Client: The target is ribosome-binding factor A from the Parcubacteria group.

Target sequence: MKERIQRVNELIRREISQILLKEGDFPPDILVTVTRVETSANLIQAKVWISVLPESKGKQVFKILNRQVYEIQQRINKKLKMRPVPKIIFREDKQIVKASRVEELLEQIEGGSETVSK

Starting minibinder: DEEEEESEEERRRRLERIKRQMEALEKYQEIYEEEAKENSGSGSPKEAFVPAVLKPRLNIALEEIVEALESQ

This is the structural model for those sequences.
Amino acid sequence: MKERIQRVNELIRREISQILLKEGDFPPDILVTVTRVETSANLIQAKVWISVLPESKGKQVFKILNRQVYEIQQRINKKLKMRPVPKIIFREDKQIVKASRVEELLEQIEGGSETVSK
Amino acid sequence: DEEEEESEEERRRRLERIKRQMEALEKYQEIYEEEAKENSGSGSPKEAFVPAVLKPRLNIALEEIVEALESQ
């Protein structure tokens, strides 16, 4: 059961990554990466996690993704030829935001040396 | 494959989209590699956090871009 879901995740991740690269039409200097796919056990939904650099452009990128989701879904349906074919849902991977916040806090701590508390 | 009898112009635009992502990737790789080198000699905490999180994602993007270019 888990092996089947992992294979579906890998297939969807590769296919969507290629579709976005070839058809995404993203502005210059914005890097869009598919980092992870999570398909439900009943194969009804697949969450596609998208990382955007710079993160300030996340809203702009998701506007493009959401306008194209129907066409992307049709491409996936054709490529996979599975039954059922999961519904694609785009989600933003915000791990980079967490790293930036830690970096900002570290700059403040460098001045104060509060690392010894607790 | 009969699914697309594309014009050469459509193929060229698709290749441009892929190359635009490659150029973005190269820009961010240079920025982060340069920051990593400057910080590696200082022992700064930034040295451990930013490259550890961002570098694997840039590697994923590179592999997908290369695959897309080779399929053209």
């Amino acid at each position: 059961m888990k092996e089947r879901i992992q294979r579906v995740n890998e297939l969807i991740r590769r296919e969507i990554s290629q579709i976005l690269l070839k058809e995404g039409d993203f502005p210059p200097d914005i890097l869009v990466t598919v980092t992870r796919v999570e398909t439900s056990a009943n194969l009804i939904q697949a969450k596609v996690w998208i990382s955007v650099l710079p993160e300030s452009k996340g809203k702009q990128v998701f506007k493009i993704l959401n306008r194209q989701v129907y066409e992307i879904q049709q491409r996936i349906n054709k490529k996979l030829k599975m039954r059922p074919v999961p519904k694609i849902i785009f989600r933003e991977d915000k791990q980079i935001v967490k790293a930036s916040r830690v970096e900002e806090l570290l700059e403040q701590i460098e001045g104060g040396s509060e690392t010894v508390s607790k | 494959d009969e699914e697309e009898e594309e014009s050469e112009e459509e193929r060229r635009r698709r290749l441009e989209r892929i190359k635009r992502q490659m150029e973005a990737l190269e820009k961010y790789q240079e920025i982060y590699e340069e920051e990593a080198k400057e910080n590696s000699g200082s022992g700064s905490p930034k040295e451990a956090f930013v490259p550890a999180v961002l570098k694997p994602r840039l590697n994923i993007a590179l592999e997908e871009i290369v695959e897309a270019l080779e399929s053209q």

Consultant: All the structures and binding effects here are computed by a prediction model, with none measured in a laboratory.

Client: The first mutant has binder edits Q21L and K46H. Q21 lies against target L21 and L31 and hydrogen-bonds to the backbone of I30 and V32, while K46 has no stable contact. Would the pair be worth keeping?

Consultant: No, predicted binding declines sharply, and no reliable pose emerges. Leucine cannot make glutamine's side-chain hydrogen bonds to the target strand, which is the likelier cause, though K46H is not tested alone.

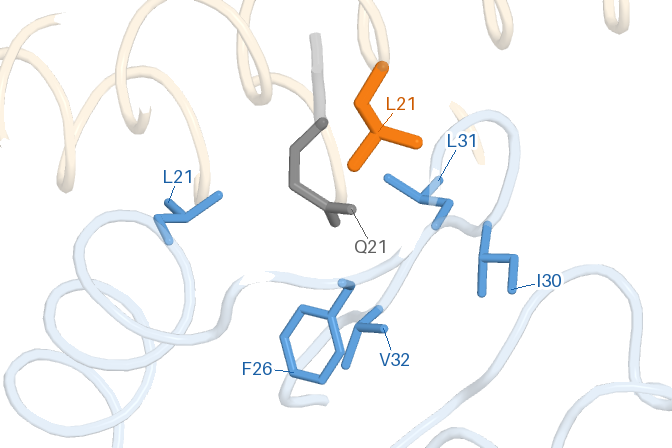
Q21L overlaid on the earlier pose near target L21, I30, L31 and V32, with the old side chain gray, the new one orange and target residues blue. Throughout, dashed lines are the polar contacts of just the one model drawn; the text goes by what most predictions agree on, which may be fewer bonds.

Client: Binder R14, in the first helix, rests on target K22. A68, in the second, touches target L21 and has a backbone hydrogen bond to Q18. Do R14W and A68Y impair binding?

Consultant: Yes, modelled binding is badly impaired, with no trustworthy placement. Tyrosine may be too large where alanine sits close to the target helix, but the tryptophan could also contribute.

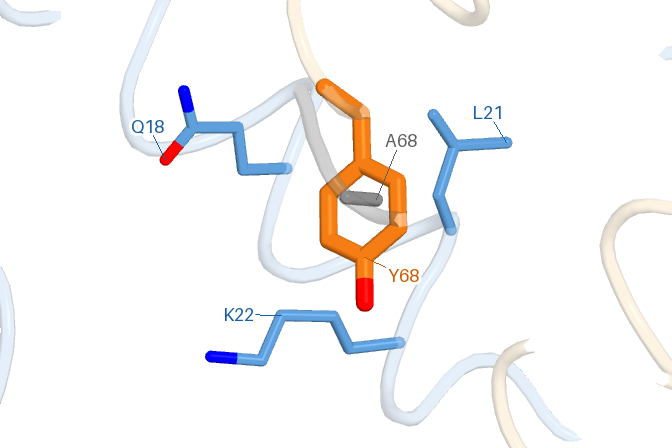
A68Y beside target Q18, L21 and K22.

Client: Binder R17 hydrogen-bonds to the backbone of target K22 and touches K22, E23 and D25. Binder K27 forms a salt bridge with target D29. True or false: R17W with K27Y changes binding very little.

Consultant: False; predicted binding deteriorates greatly, and the pose becomes uncertain. Both edits remove positive charge facing an acidic stretch of the target, a plausible cost.

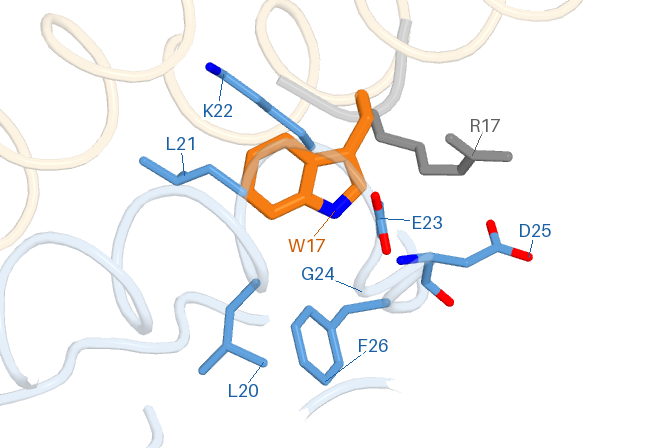
R17W overlaid on the earlier pose near target K22, E23 and D25.

Client: Assume Q21E and R57K are introduced. Binder Q21 bonds to the target strand's backbone, while R57 pairs with target D93, hydrogen-bonds to Q95 and touches I96. Is binding predicted to drop?

Consultant: Yes, steeply, leaving no dependable pose. Glutamate keeps glutamine's shape but loses its hydrogen-bond donor and brings charge near two target leucines. That probably matters, although the lysine's share is unknown.

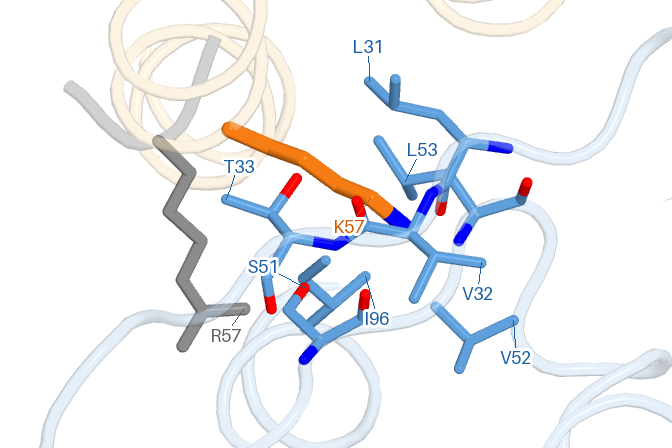
R57K overlaid on the earlier pose near target T33, S51 and I96.

Client: Binder A24 sits against target D29 and L31, and F49 against target V102. Would A24Y with F49K be worth adopting?

Consultant: No, computed binding falls a long way, and the model cannot settle on a complex. Tyrosine may crowd the target surface, or lysine may be a poor substitute for the ring against valine.

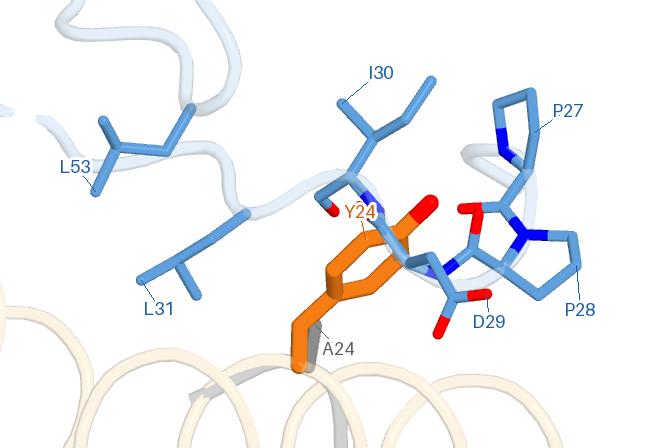
A24Y overlaid on the earlier pose near target D29, I30 and L31.

Client: Binder K46 has no lasting contact. E64 touches target S17 and hydrogen-bonds to Q18, with one bond involving backbone. Do K46G and E64Y impair binding?

Consultant: No, predicted binding is left about intact. G46 stays off the interface, while Y64 touches target S17 and T33 and keeps the backbone bond to Q18. Glutamate appears dispensable here, but with no clear gain, neither edit is kept.

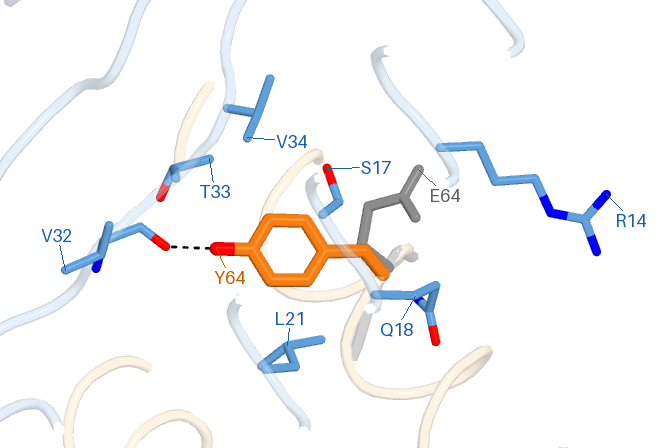
E64Y near target S17, Q18 and T33.

Client: Binder I18 nestles against target L21 and K22. E67 touches target Q18 and forms a salt bridge with target R14. True or false: I18M with E67P makes little difference.

Consultant: False; modelled binding deteriorates severely, with no credible pose. Proline removes the charge and probably distorts the second helix, so this says little about methionine.

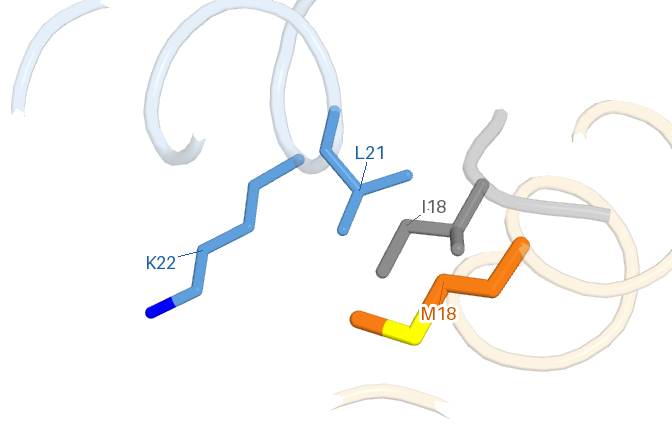
I18M beside target L21 and K22.

Client: Assume E35L and A61Q are introduced. Binder E35 has no stable contact, and A61 touches target L31. Is binding predicted to drop?

Consultant: No, it is predicted to rise, and this mutant becomes the parent sequence. L35 meets target R101 and L105, while Q61 hydrogen-bonds to the backbone of V32 and rests on T33. A new nonpolar contact and another bond to the strand could each help.

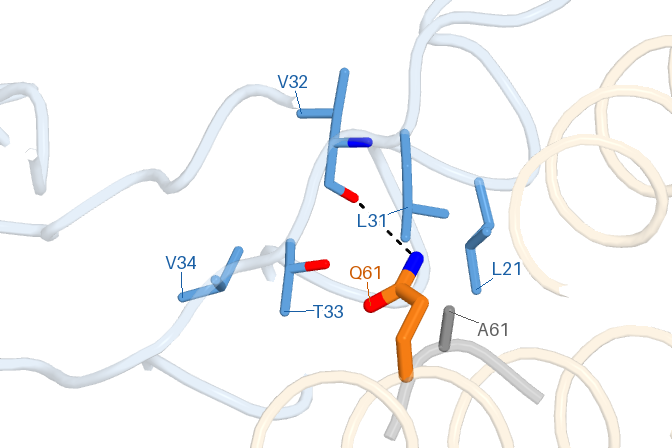
A61Q near target L31, V32 and T33.

Client: In this parent sequence, binder R14 touches target K22. R57 contacts target T35 and I96, hydrogen-bonds to S51 and pairs with D93. Would R14K with R57I be worth keeping?

Consultant: Yes, predicted binding improves, so both edits join the parent sequence. K14 still touches target K22 and adds a salt bridge to E23. I57 lies on target T33 and S51, and binder V53 picks up target Q95. The D93 salt bridge appears unnecessary, and compact packing on the sheet may compensate, though neither edit can claim the gain alone.

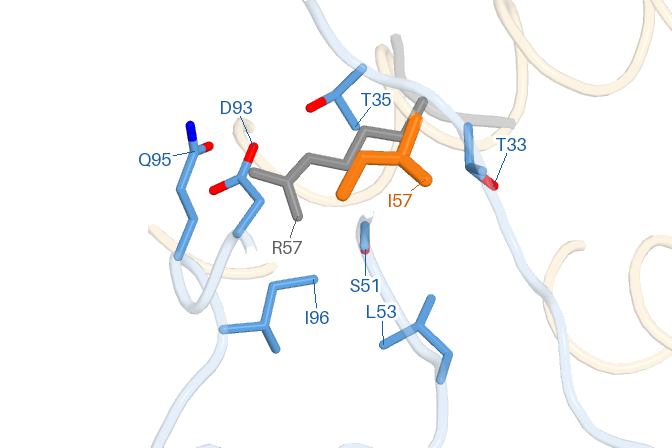
R57I near target T33, T35, S51 and D93.

Client: Binder A24 still sits on target D29 and L31, while E33 makes no regular contact. Do A24M and E33R impair binding?

Consultant: Yes, predicted binding is impaired. M24 additionally reaches target L106, and R33 finds no partner. Despite some gains elsewhere, binder Q21 loses target L31 and its bond to V32, and binder I18 loses target L21. As with tyrosine, extra bulk at position 24 may push the first helix out of place.

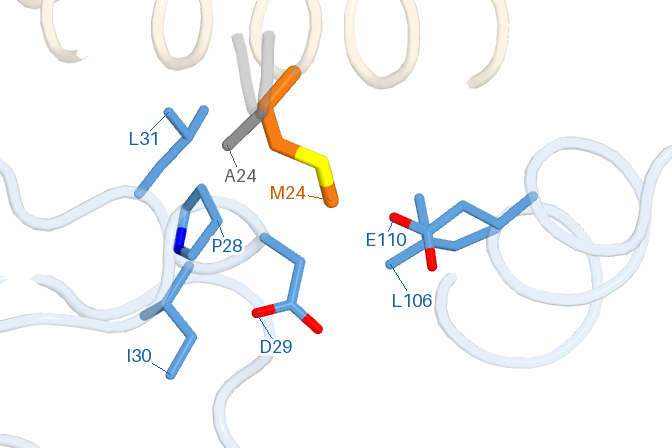
A24M near target D29, L31 and L106.

Client: Binder E64 now has salt bridges to target R13 and R14, besides contacting S17 and Q18. Binder Q72 only grazes target K22. True or false: E64N with Q72M changes binding very little.

Consultant: True, according to the prediction, and the parent sequence stays. N64 hydrogen-bonds to target R13 and touches S17, M72 rests on K22, and binder F49 engages target V102 and E103. These may offset the lost salt bridges, including binder K14's. Position 64 again looks tolerant.

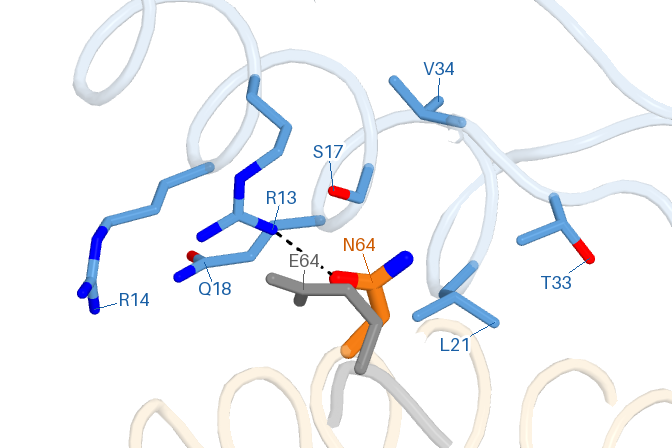
E64N near target R13, R14, S17 and Q18.

Client: Assume R17W and Q61V are introduced. Binder R17 touches target E23 and bonds to the backbone of K22, while Q61 touches target T33 and bonds to the backbone of V32. Is binding predicted to drop?

Consultant: Yes, heavily, with no convincing pose. Valine cannot make Q61's hydrogen bond, and tryptophan is unlikely to reproduce arginine's. Two anchors probably go at once.

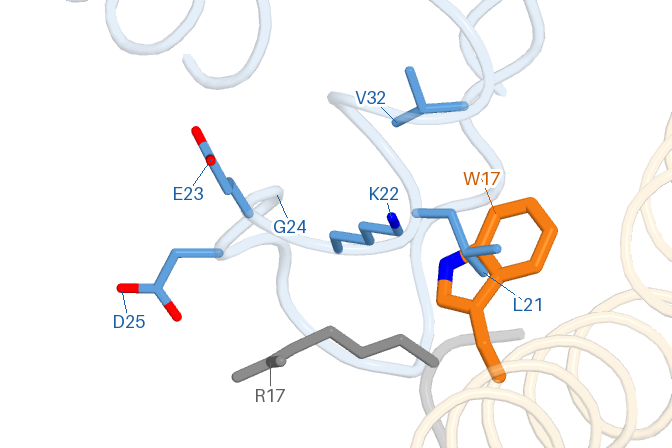
R17W near target K22, E23 and D25.

Client: Binder I60 lies on target T33, and A68 sits against target L21 with its backbone bond to Q18. Would I60F with A68L be worth adopting?

Consultant: No, predicted binding declines greatly. F60 contacts target R13 and S17 instead, while L68 touches L21 and K22 without the Q18 bond. Binder V53 loses target Q95 and I96, and I57 trades S51 for T35. The larger side chains seem to shift the second helix, consistent with the earlier A68Y mutant.

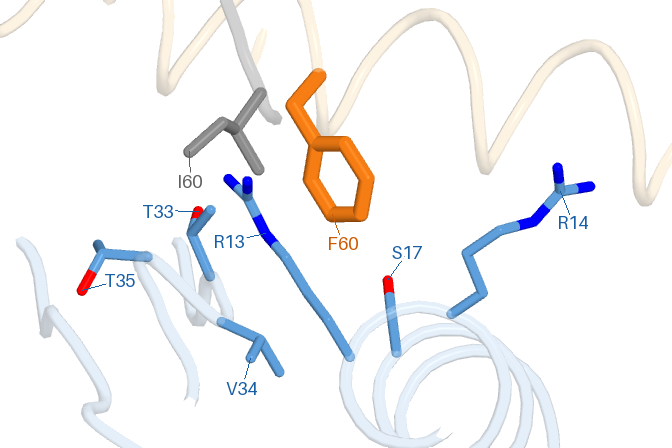
I60F near target R13, S17 and T33.

Client: Binder R20 forms a salt bridge with target D25 and touches P28, and R17 contacts target K22 and E23. Do R17Q and R20W impair binding?

Consultant: Yes, computed binding is seriously impaired, and the pose is unresolved. Losing both arginines probably leaves the acidic loop without partners. Every mutant replacing R17 fares badly, though each carries another edit too.

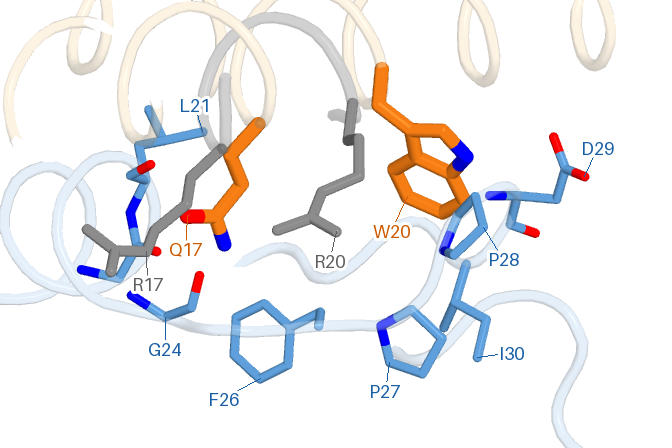
R20W and R17Q overlaid on the earlier pose near target L21, G24, F26 and P28.

Client: Binder Y28 rests on target L53, and L58 just brushes target L31. True or false: Y28R with L58V changes binding very little.

Consultant: False; predicted binding deteriorates. R28 bonds to the backbone of target D29 and L53, pairs with E103 and touches L31 and L106, while V58 makes no stable contact. Binder V53 loses target Q95, and I57 loses S51. The contacts don't readily explain the decline, though placing a charge among leucines may be costly.

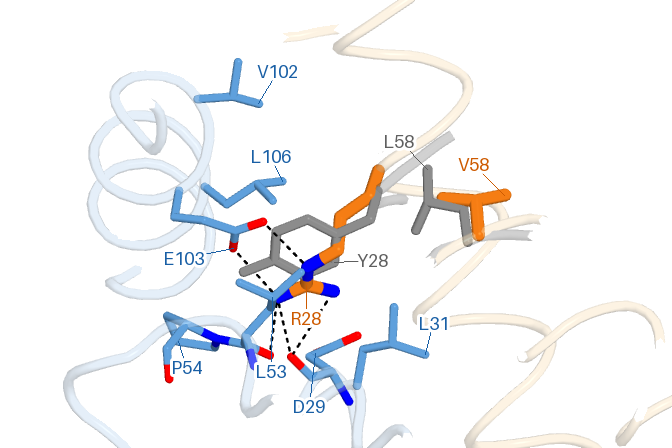
Y28R and L58V near target D29, L31, L53 and E103.

Client: Assume E30Q and E34L are introduced. Binder E30 touches target I109, and E34 touches target L105. Is binding predicted to drop?

Consultant: No, it is predicted to stay about level, so the edits are not kept. Both new residues retain those partners, while binder R20 loses target P28. These contacts apparently don't need the negative charges.

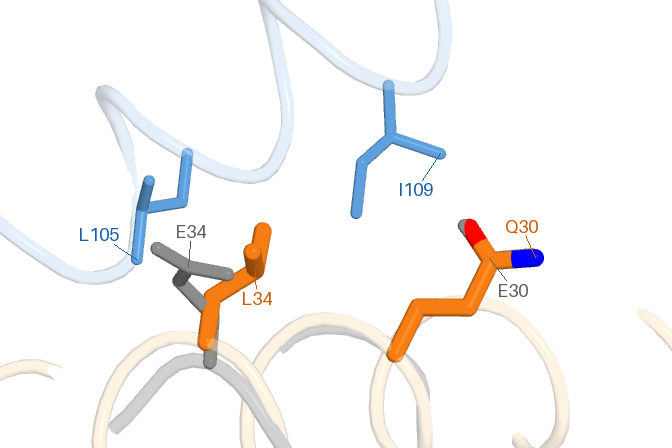
E34L and E30Q beside target L105 and I109.

Client: Which design is best overall?

Consultant: The one carrying R14K, E35L, R57I and A61Q, which has a confidently modelled interface and is predicted to bind far better than the start.

Final sequence: DEEEEESEEERRRKLERIKRQMEALEKYQEIYEELAKENSGSGSPKEAFVPAVLKPILNIQLEEIVEALESQ

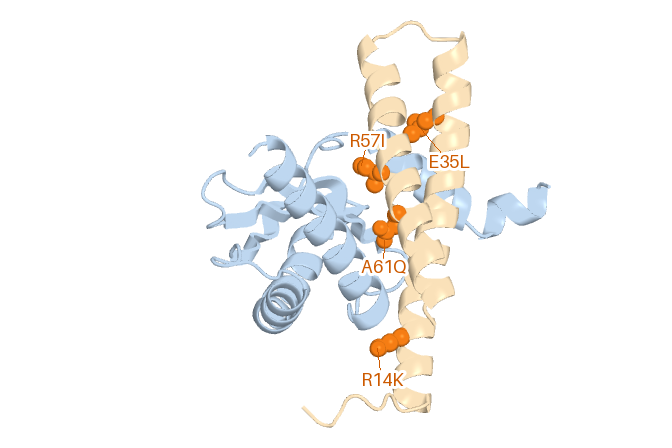
The final complex, with the target pale blue, the binder pale orange and side chains that differ from the start as orange spheres.

Client: What does this target want from a binder?

Consultant: The predictions favor glutamines at binder positions 21 and 61, bonding to the target backbone at I30 and V32. They also favor positive residues at binder 14, 17, 20 and 27, facing the stretch from target K22 to D29. Nonpolar packing surrounds these: binder I18 and I65 on target L21, L25 on L31, Y28 on L53, I57 and I60 on T33, and L35 on L105. Binder positions 30, 34 and 64 seem more forgiving.

The predictions disfavor bulk at binder 24, 60 and 68, proline within the second helix, and replacing the anchoring glutamines or the arginines at 17 and 20. Because edits come in pairs, each single-position preference is an inference.